Designing an antibody Fv against a Sphingomonas DUF3489 protein

The target is the DUF3489 domain-containing protein from Sphingomonas: MAKQTKKLSKSATVKKMLSRGNGATLVEIMKSTGWKEHSCRAFLTGVRKTSNLLKEERPDGKTAYRIEAAPAAARAE

The starting antibody Fv, with each chain numbered sequentially: VH: QVQLVQSGAEVKKPGASVKVSCKASGYTSTLAFIHWVRQAPGQGLEWMGEILLQNGFTNYNEKFNTRVTMTRDTSTSTVYMELSSLRSEDTAVYYCVLNIILSDGTADLYWGQGTTVTVSS VL: DIQLTQSPSFLSASVGDRVTITCSASTSIDDLEWYQQKPGKAPKLLIYTVSNLISGVPSRFSGSGSGTEFTLTISSLQPEDFATYYCHQEKGFPYTFGQGTKLEIK

In silico complex, binder last:
Amino acid sequence: MAKQTKKLSKSATVKKMLSRGNGATLVEIMKSTGWKEHSCRAFLTGVRKTSNLLKEERPDGKTAYRIEAAPAAARAE
Amino acid sequence: QVQLVQSGAEVKKPGASVKVSCKASGYTSTLAFIHWVRQAPGQGLEWMGEILLQNGFTNYNEKFNTRVTMTRDTSTSTVYMELSSLRSEDTAVYYCVLNIILSDGTADLYWGQGTTVTVSS
Amino acid sequence: DIQLTQSPSFLSASVGDRVTITCSASTSIDDLEWYQQKPGKAPKLLIYTVSNLISGVPSRFSGSGSGTEFTLTISSLQPEDFATYYCHQEKGFPYTFGQGTKLEIK
Repeated sequence: MAKQTKKLSKSATVKKMLSRGNGATLVEIMKSTGWKEHSCRAFLTGVRKTSNLLKEERPDGKTAYRIEAAPAAARAE
Repeated sequence: QVQLVQSGAEVKKPGASVKVSCKASGYTSTLAFIHWVRQAPGQGLEWMGEILLQNGFTNYNEKFNTRVTMTRDTSTSTVYMELSSLRSEDTAVYYCVLNIILSDGTADLYWGQGTTVTVSS
Repeated sequence: DIQLTQSPSFLSASVGDRVTITCSASTSIDDLEWYQQKPGKAPKLLIYTVSNLISGVPSRFSGSGSGTEFTLTISSLQPEDFATYYCHQEKGFPYTFGQGTKLEIK
């Protein structure tokens, strides 16, 4: 089994940002990717399809997005 | 040393379910995804979805969303992909793909050996 | 969905030929990848972010393009290059692959 190492794609970088405890603001996602606002919002919509994409206020007053696992019971039971 | 090992071949009837396992061990990253990709005989590659190993976050291809479930068992370092209401068109090789996201801005990618699922009446 | 359309679907060429495979995306993307798959094997990543070779991939492979149009080039075809080639995008969900290009060596 061969390891293949690559630089993070823009989408993988956003997924990394959304996975941390303080999430990411739309502006931070735009700066990290160079994507226009509508592209960033479309990506977030794709994340939201089967999971909780939380919208929370950081201590600095800025709105951030963060991913949270969908409850397993919601899909199996 | 990273290991990525899938469960063995499955033969199923239409209407049944299949649960394929993928054991991912030997890495220390705090951020890793398992993707599932399938390939029907003589056909191309099709992304089914992904699961984040650290918290169980899932994101499914809408084509499979009502039929696919991805789960994890952290005690055994194993991810499961379950596909329900099987049809003959689900006959394929199913790959798990480990994507380890590293702090230095790189990622390590590993493909499993594949699991053949045959759906026949 | 971001559709990736490869051209050609089949290609027959001789050892030593220059081969070009194209991938057309339905919207602008910036992290296009190329995979090689040999019969009975898992796909192998060759190129990430349009033009960067994975370590160990021979220098005869190159990638180029931007926006919606991308190419994979093999500058001097070798017998071991017999495979199917797929382009792949991860900018938008669901992630998608091109339909593949089967390269046959004469």

All structures and binding outcomes here are predicted, and nothing has been measured.

1. What does heavy T106D do in CDR-H3, where the threonine only grazes target Thr5 through Leu8? Predicted affinity is lower than for the parent sequence (the best design so far), so the replacement is dropped. The aspartate rests against target Thr5 and forms a salt bridge with Lys7, which may not repay the cost of stripping water from its charge.

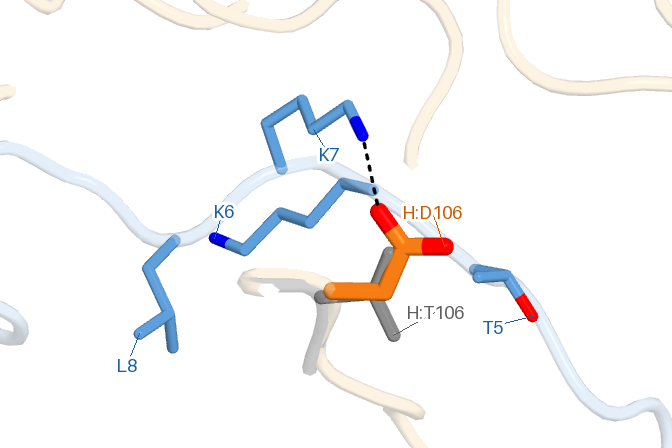
Heavy T106D, with the old side chain gray, the new one orange and target Thr5, Lys6, Lys7 and Leu8 blue. In every panel, a dashed line is a polar contact in that particular model; the text counts only contacts that most of the models share.

2. How does light Y48N + F93Y fare, given that the framework tyrosine lies against target Lys6 and Lys7, and the CDR-L3 phenylalanine against Phe43, Gly46 and Val47? The pair is predicted to improve binding and enters the parent sequence. Light Asn48 hydrogen-bonds to the backbone of target Lys7, and light Tyr93 to target Lys15. Polar groups probably suit these lysine-rich patches, though neither replacement is tested alone.

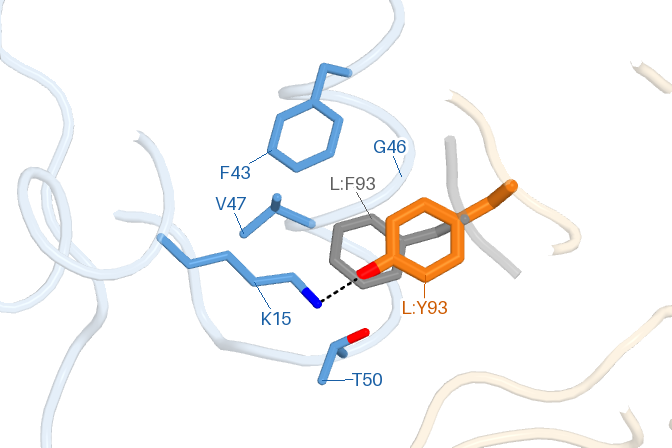
Light F93Y with target Lys15, Phe43, Gly46, Val47 and Thr50.

3. What follows from light D30M, at a CDR-L1 aspartate that pairs with target Lys10 and hydrogen-bonds to Trp35? This design comes out behind in the prediction. Methionine only leans on target Trp35, and the loss of both polar interactions is the likely cost.

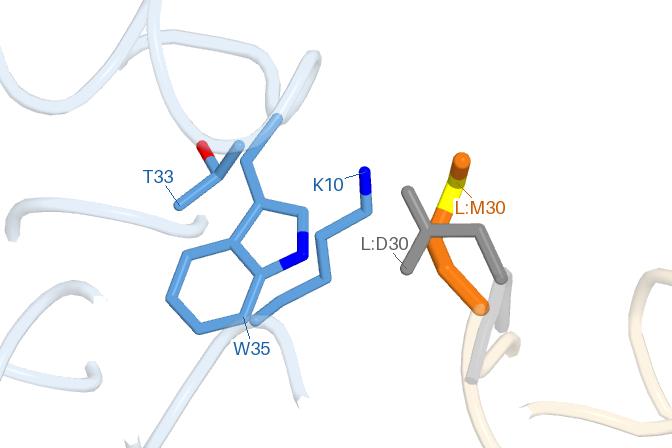
Light D30M with target Lys10, Thr33 and Trp35.

4. What about heavy N59H + light I54L, where the asparagine hydrogen-bonds to target Thr50 and the Gly46 backbone, and the isoleucine touches Gln4 and Lys6? The design is predicted to bind worse. Leucine adds contact with target Thr5, but histidine makes neither hydrogen bond, and the antibody shifts, losing salt bridges to target Lys10 and Lys49. These losses plausibly outweigh the extra packing.

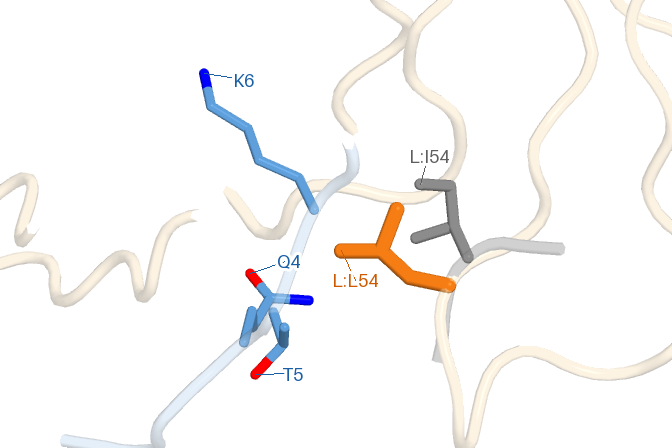
Light I54L with target Gln4, Thr5 and Lys6.

5. Heavy Phe33 touches target Lys15, and light Lys91 touches target Trp35, so what does heavy F33Y + light K91F do? It is disfavored by the calculation. Light Phe91 still meets target Trp35, but heavy Tyr33 hardly reaches target Lys15. A salt bridge to target Lys49 and a hydrogen bond to the Lys10 backbone also disappear, which may contribute.

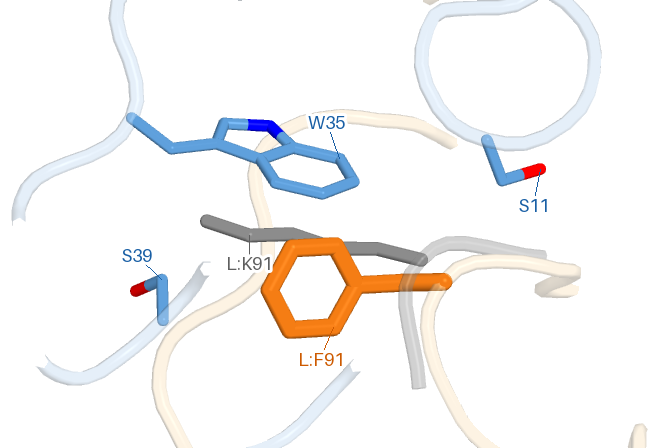
Light K91F with target Ser11, Trp35 and Ser39.

6. Does heavy T58S matter, at a CDR-H2 threonine that brushes target Thr50? Predicted affinity is about the same, and the parent sequence stays. Serine only skims target Thr50 and Ser51, suggesting that the missing methyl group does little here.

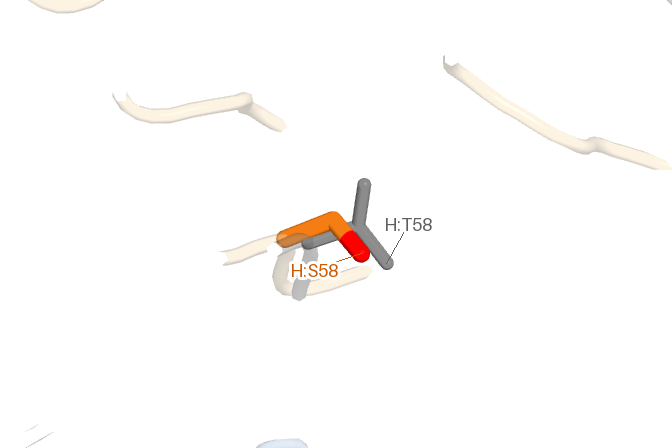
Heavy T58S, with the old binder laid over the new pose and no target residue near enough to draw.

7. What comes of heavy L31D + I101N + S103L with light E90K? The leucine touches target Lys16 and Ser19, the isoleucine Leu8 and Lys16, and the serine and glutamate backbones hydrogen-bond to Lys16 and Ser11 respectively. Predicted affinity is far lower. In a shifted pose, heavy Asp31 pairs with target Lys16, but heavy Asn101 keeps only target Leu8 and heavy Leu103 has no lasting contact. Light Lys90 sits near target Lys6, so repulsion is one plausible cause among several.

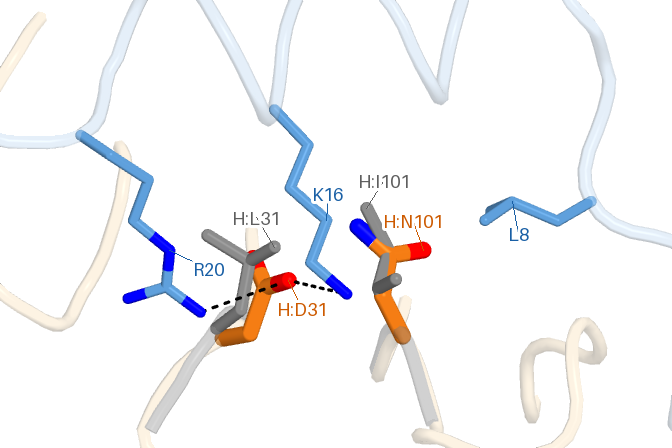
Heavy L31D + I101N with target Leu8, Lys16 and Arg20, the old binder overlaid on the new pose.

8. How does heavy E50N + A107Q compare, when the glutamate forms a salt bridge with target Lys15 and the alanine pairs backbone to backbone with Lys6? It is predicted to impair binding greatly. Glutamine keeps the backbone bond and adds packing with target Lys6 and Leu8, but asparagine finds no steady partner and the antibody moves. Losing the charge partner of target Lys15 is a likely cause, though it is not isolated.

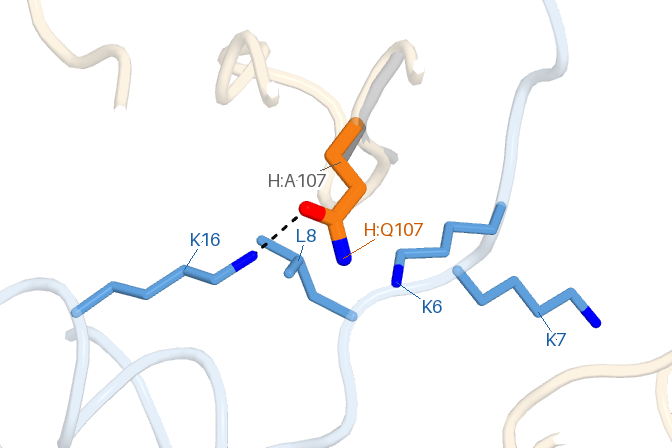
Heavy A107Q with target Lys6, Lys7, Leu8 and Lys16, the old binder overlaid on the new pose.

9. What happens with heavy L102F, at a CDR-H3 leucine that scarcely meets target Leu8 and Lys16? The design comes out ahead in the prediction and becomes the parent sequence. The ring lies against target Arg75, while CDR-H1 gains contacts with Ala72 and Ala73. Aromatic rings pack well against arginine, which may help draw in the target's C-terminal tail.

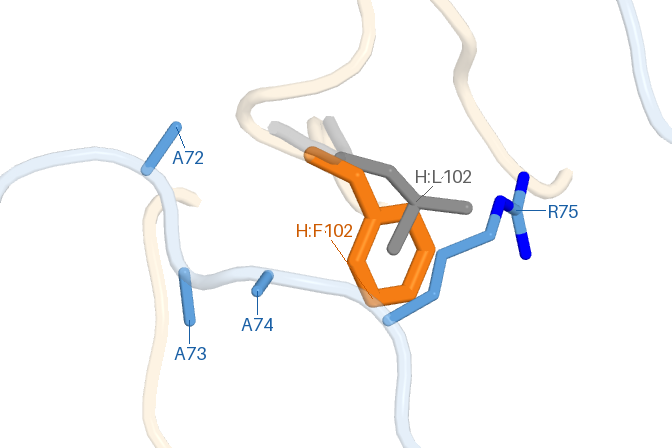
Heavy L102F with target Ala72, Ala73, Ala74 and Arg75.

10. What is the effect of heavy F33Y + S103E + G105D with light D31T? On the target, the phenylalanine touches Lys15 and Thr50, the serine bonds to Lys16 and Ala73, the glycine to Leu8, and the aspartate to the Lys10 backbone. The prediction is essentially unchanged, and none is kept. Heavy Glu103 lies along target Ala72 to Ala74, and heavy Asp105 pairs with target Lys16. Those gains may be offset as the tyrosine loses target Thr50 and the threonine loses the Lys10 bond.

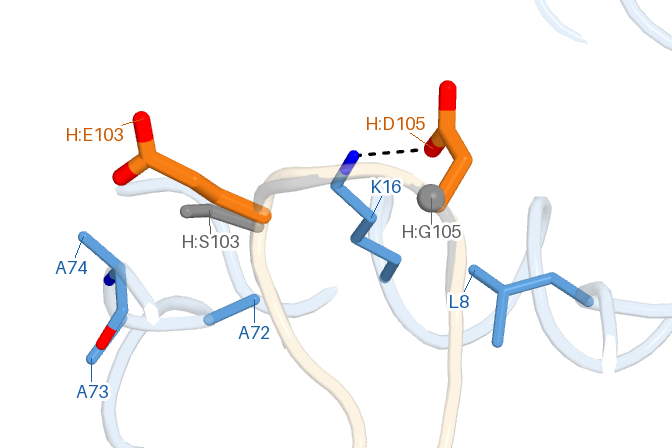
Heavy S103E + G105D with target Leu8, Lys16 and Ala72 to Ala74.

11. Where does heavy Q54W + F57W + I101F + D108N lead? On the target, the glutamine touches Ala69 and Ala70, the phenylalanine Thr50 to Asn52, the isoleucine Leu8 and Lys16, and the aspartate Lys3, Thr5 and Arg75. Predicted affinity is higher, and all four are carried forward. Heavy Trp54 bonds to the target's Ser19 backbone, while heavy Trp57 bonds to target Ser51 and the Asn52 backbone and covers Ile67 and Glu68. Heavy Phe101 meets target Lys15 and Lys16, and heavy Asn108 gives up the salt bridge to target Arg75. Large rings that also donate hydrogen bonds may explain the gain, but the credit cannot be divided.

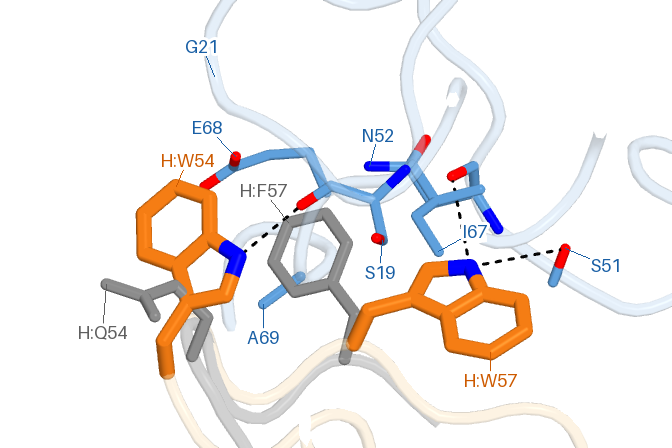
Heavy Q54W + F57W with target Ser19, Gly21, Ser51, Asn52, Ile67 and Glu68, the old binder overlaid on the new pose.

12. What does heavy F33Y do alone, now that the phenylalanine sits against target Lys15, Ser19 and Ile67? It is predicted to impair binding. Tyrosine gains a hydrogen bond to target Ser19 but leaves Ile67, and heavy Trp57 loses its bonds to target Ser51 and Asn52. Accommodating the hydroxyl seems to unsettle the neighboring CDR-H2.

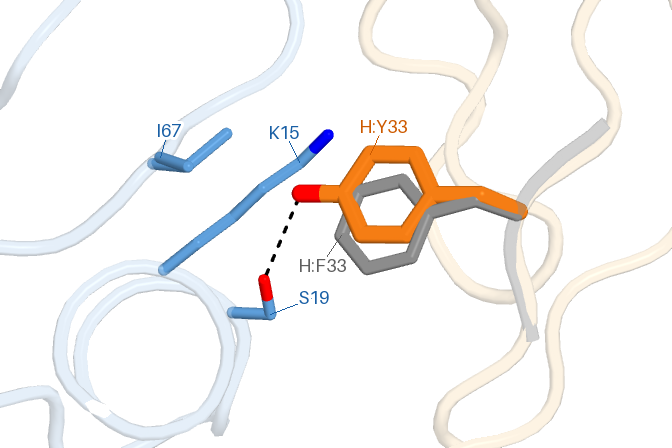
Heavy F33Y with target Lys15, Ser19 and Ile67.

13. How about heavy L31I + N99D, where the leucine contacts target Ser19 and Arg20 and the asparagine just reaches Lys6? The design comes out about level in the prediction and is not adopted. Aspartate forms a salt bridge with target Lys6 and isoleucine adds Lys16, but packing lost elsewhere, including heavy Phe101 against target Lys15, may cancel the benefit.

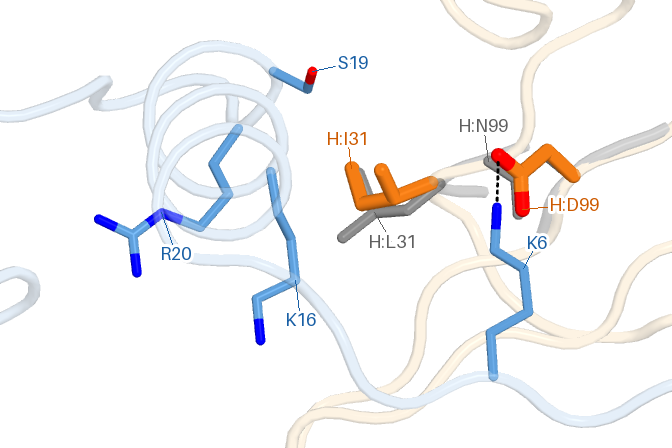
Heavy L31I + N99D with target Lys6, Lys16, Ser19 and Arg20.

14. What results from heavy G56L + W57D + N59Y with light N52D? The glycine grazes target Ala69, the tryptophan engages Ser51, Asn52, Ile67 and Glu68, heavy Asn59 bonds to target Thr50, and light Asn52 touches target Lys7. This design is predicted to bind far worse. The pose changes, heavy Asp57 touches only target Ala69, and the other new residues make little or no contact. Dismantling the CDR-H2 packing and hydrogen bonds probably accounts for much of this.

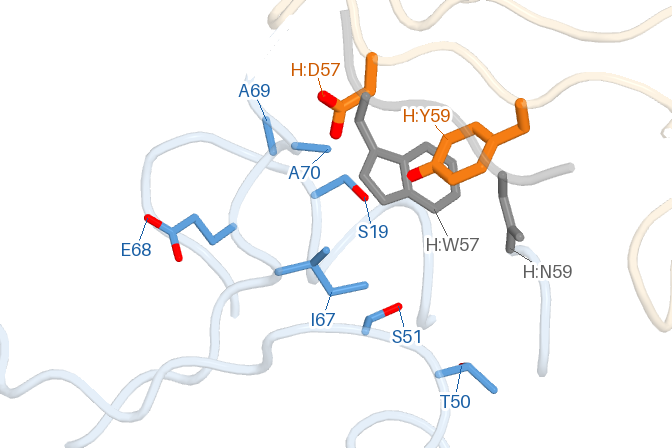
Heavy W57D + N59Y with target Ser19, Thr50, Ser51 and Ile67 to Ala70.

15. How does heavy F33Y + L52G + G56V with light Y93N fare? The phenylalanine and leucine share target Ser19 and Ile67, the glycine brushes Ala69, and the light tyrosine skims Lys15, Val47 and Thr50. The combination is disfavored by the calculation. Heavy Val56 gains a backbone bond with target Glu68, but heavy Tyr33 keeps only target Lys15, and heavy Gly52 and light Asn93 have no stable contact. Thinner packing around target Ser19 and Ile67 may be responsible.

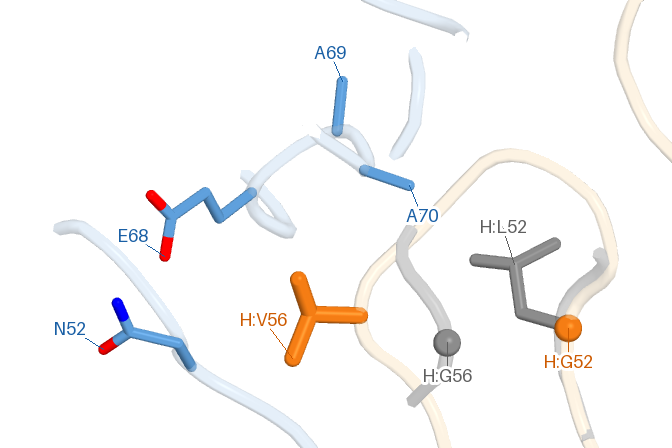
Heavy L52G + G56V with target Asn52, Glu68, Ala69 and Ala70, the old binder overlaid on the new pose.

Design 11 is the best overall, with a confidently modelled interface and far higher predicted affinity than the start. It carries heavy Q54W + F57W + I101F + L102F + D108N and light Y48N + F93Y: VH: QVQLVQSGAEVKKPGASVKVSCKASGYTSTLAFIHWVRQAPGQGLEWMGEILLWNGWTNYNEKFNTRVTMTRDTSTSTVYMELSSLRSEDTAVYYCVLNIFFSDGTANLYWGQGTTVTVSS VL: DIQLTQSPSFLSASVGDRVTITCSASTSIDDLEWYQQKPGKAPKLLINTVSNLISGVPSRFSGSGSGTEFTLTISSLQPEDFATYYCHQEKGYPYTFGQGTKLEIK

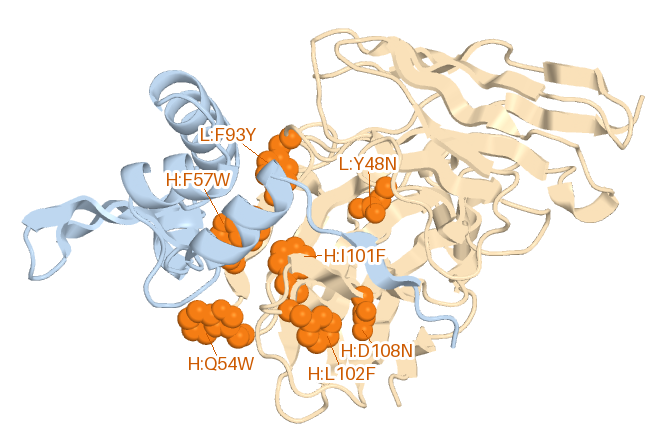
The final complex, with the target pale blue, the binder pale orange and side chains that differ from the start as orange spheres.

The predictions favor a binder whose CDR-H3 backbone, at heavy 105, 107 and 109, pairs with target Leu8, Lys6 and Gln4. They favor acidic partners for key lysines: heavy Glu50 for target Lys15, and light Glu33 and Glu90 for target Lys6. Around target Ser19 and Ile67, the preferred design has nonpolar heavy Phe33 and Leu52, flanked by tryptophans at heavy 54 and 57. It also has phenylalanines at heavy 101 and 102, though the latter's contact with target Arg75 does not persist, and hydrogen-bonding asparagines at heavy 59 and light 48.

The calculation disfavors tyrosine at heavy 33, aspartate at heavy 106 and methionine at light 30. It also disfavors combinations that neutralize heavy 50, put a positive charge at light 90, shrink heavy 52 or 57, or enlarge heavy 59. An added salt bridge or hydrogen bond is not by itself enough to raise predicted affinity.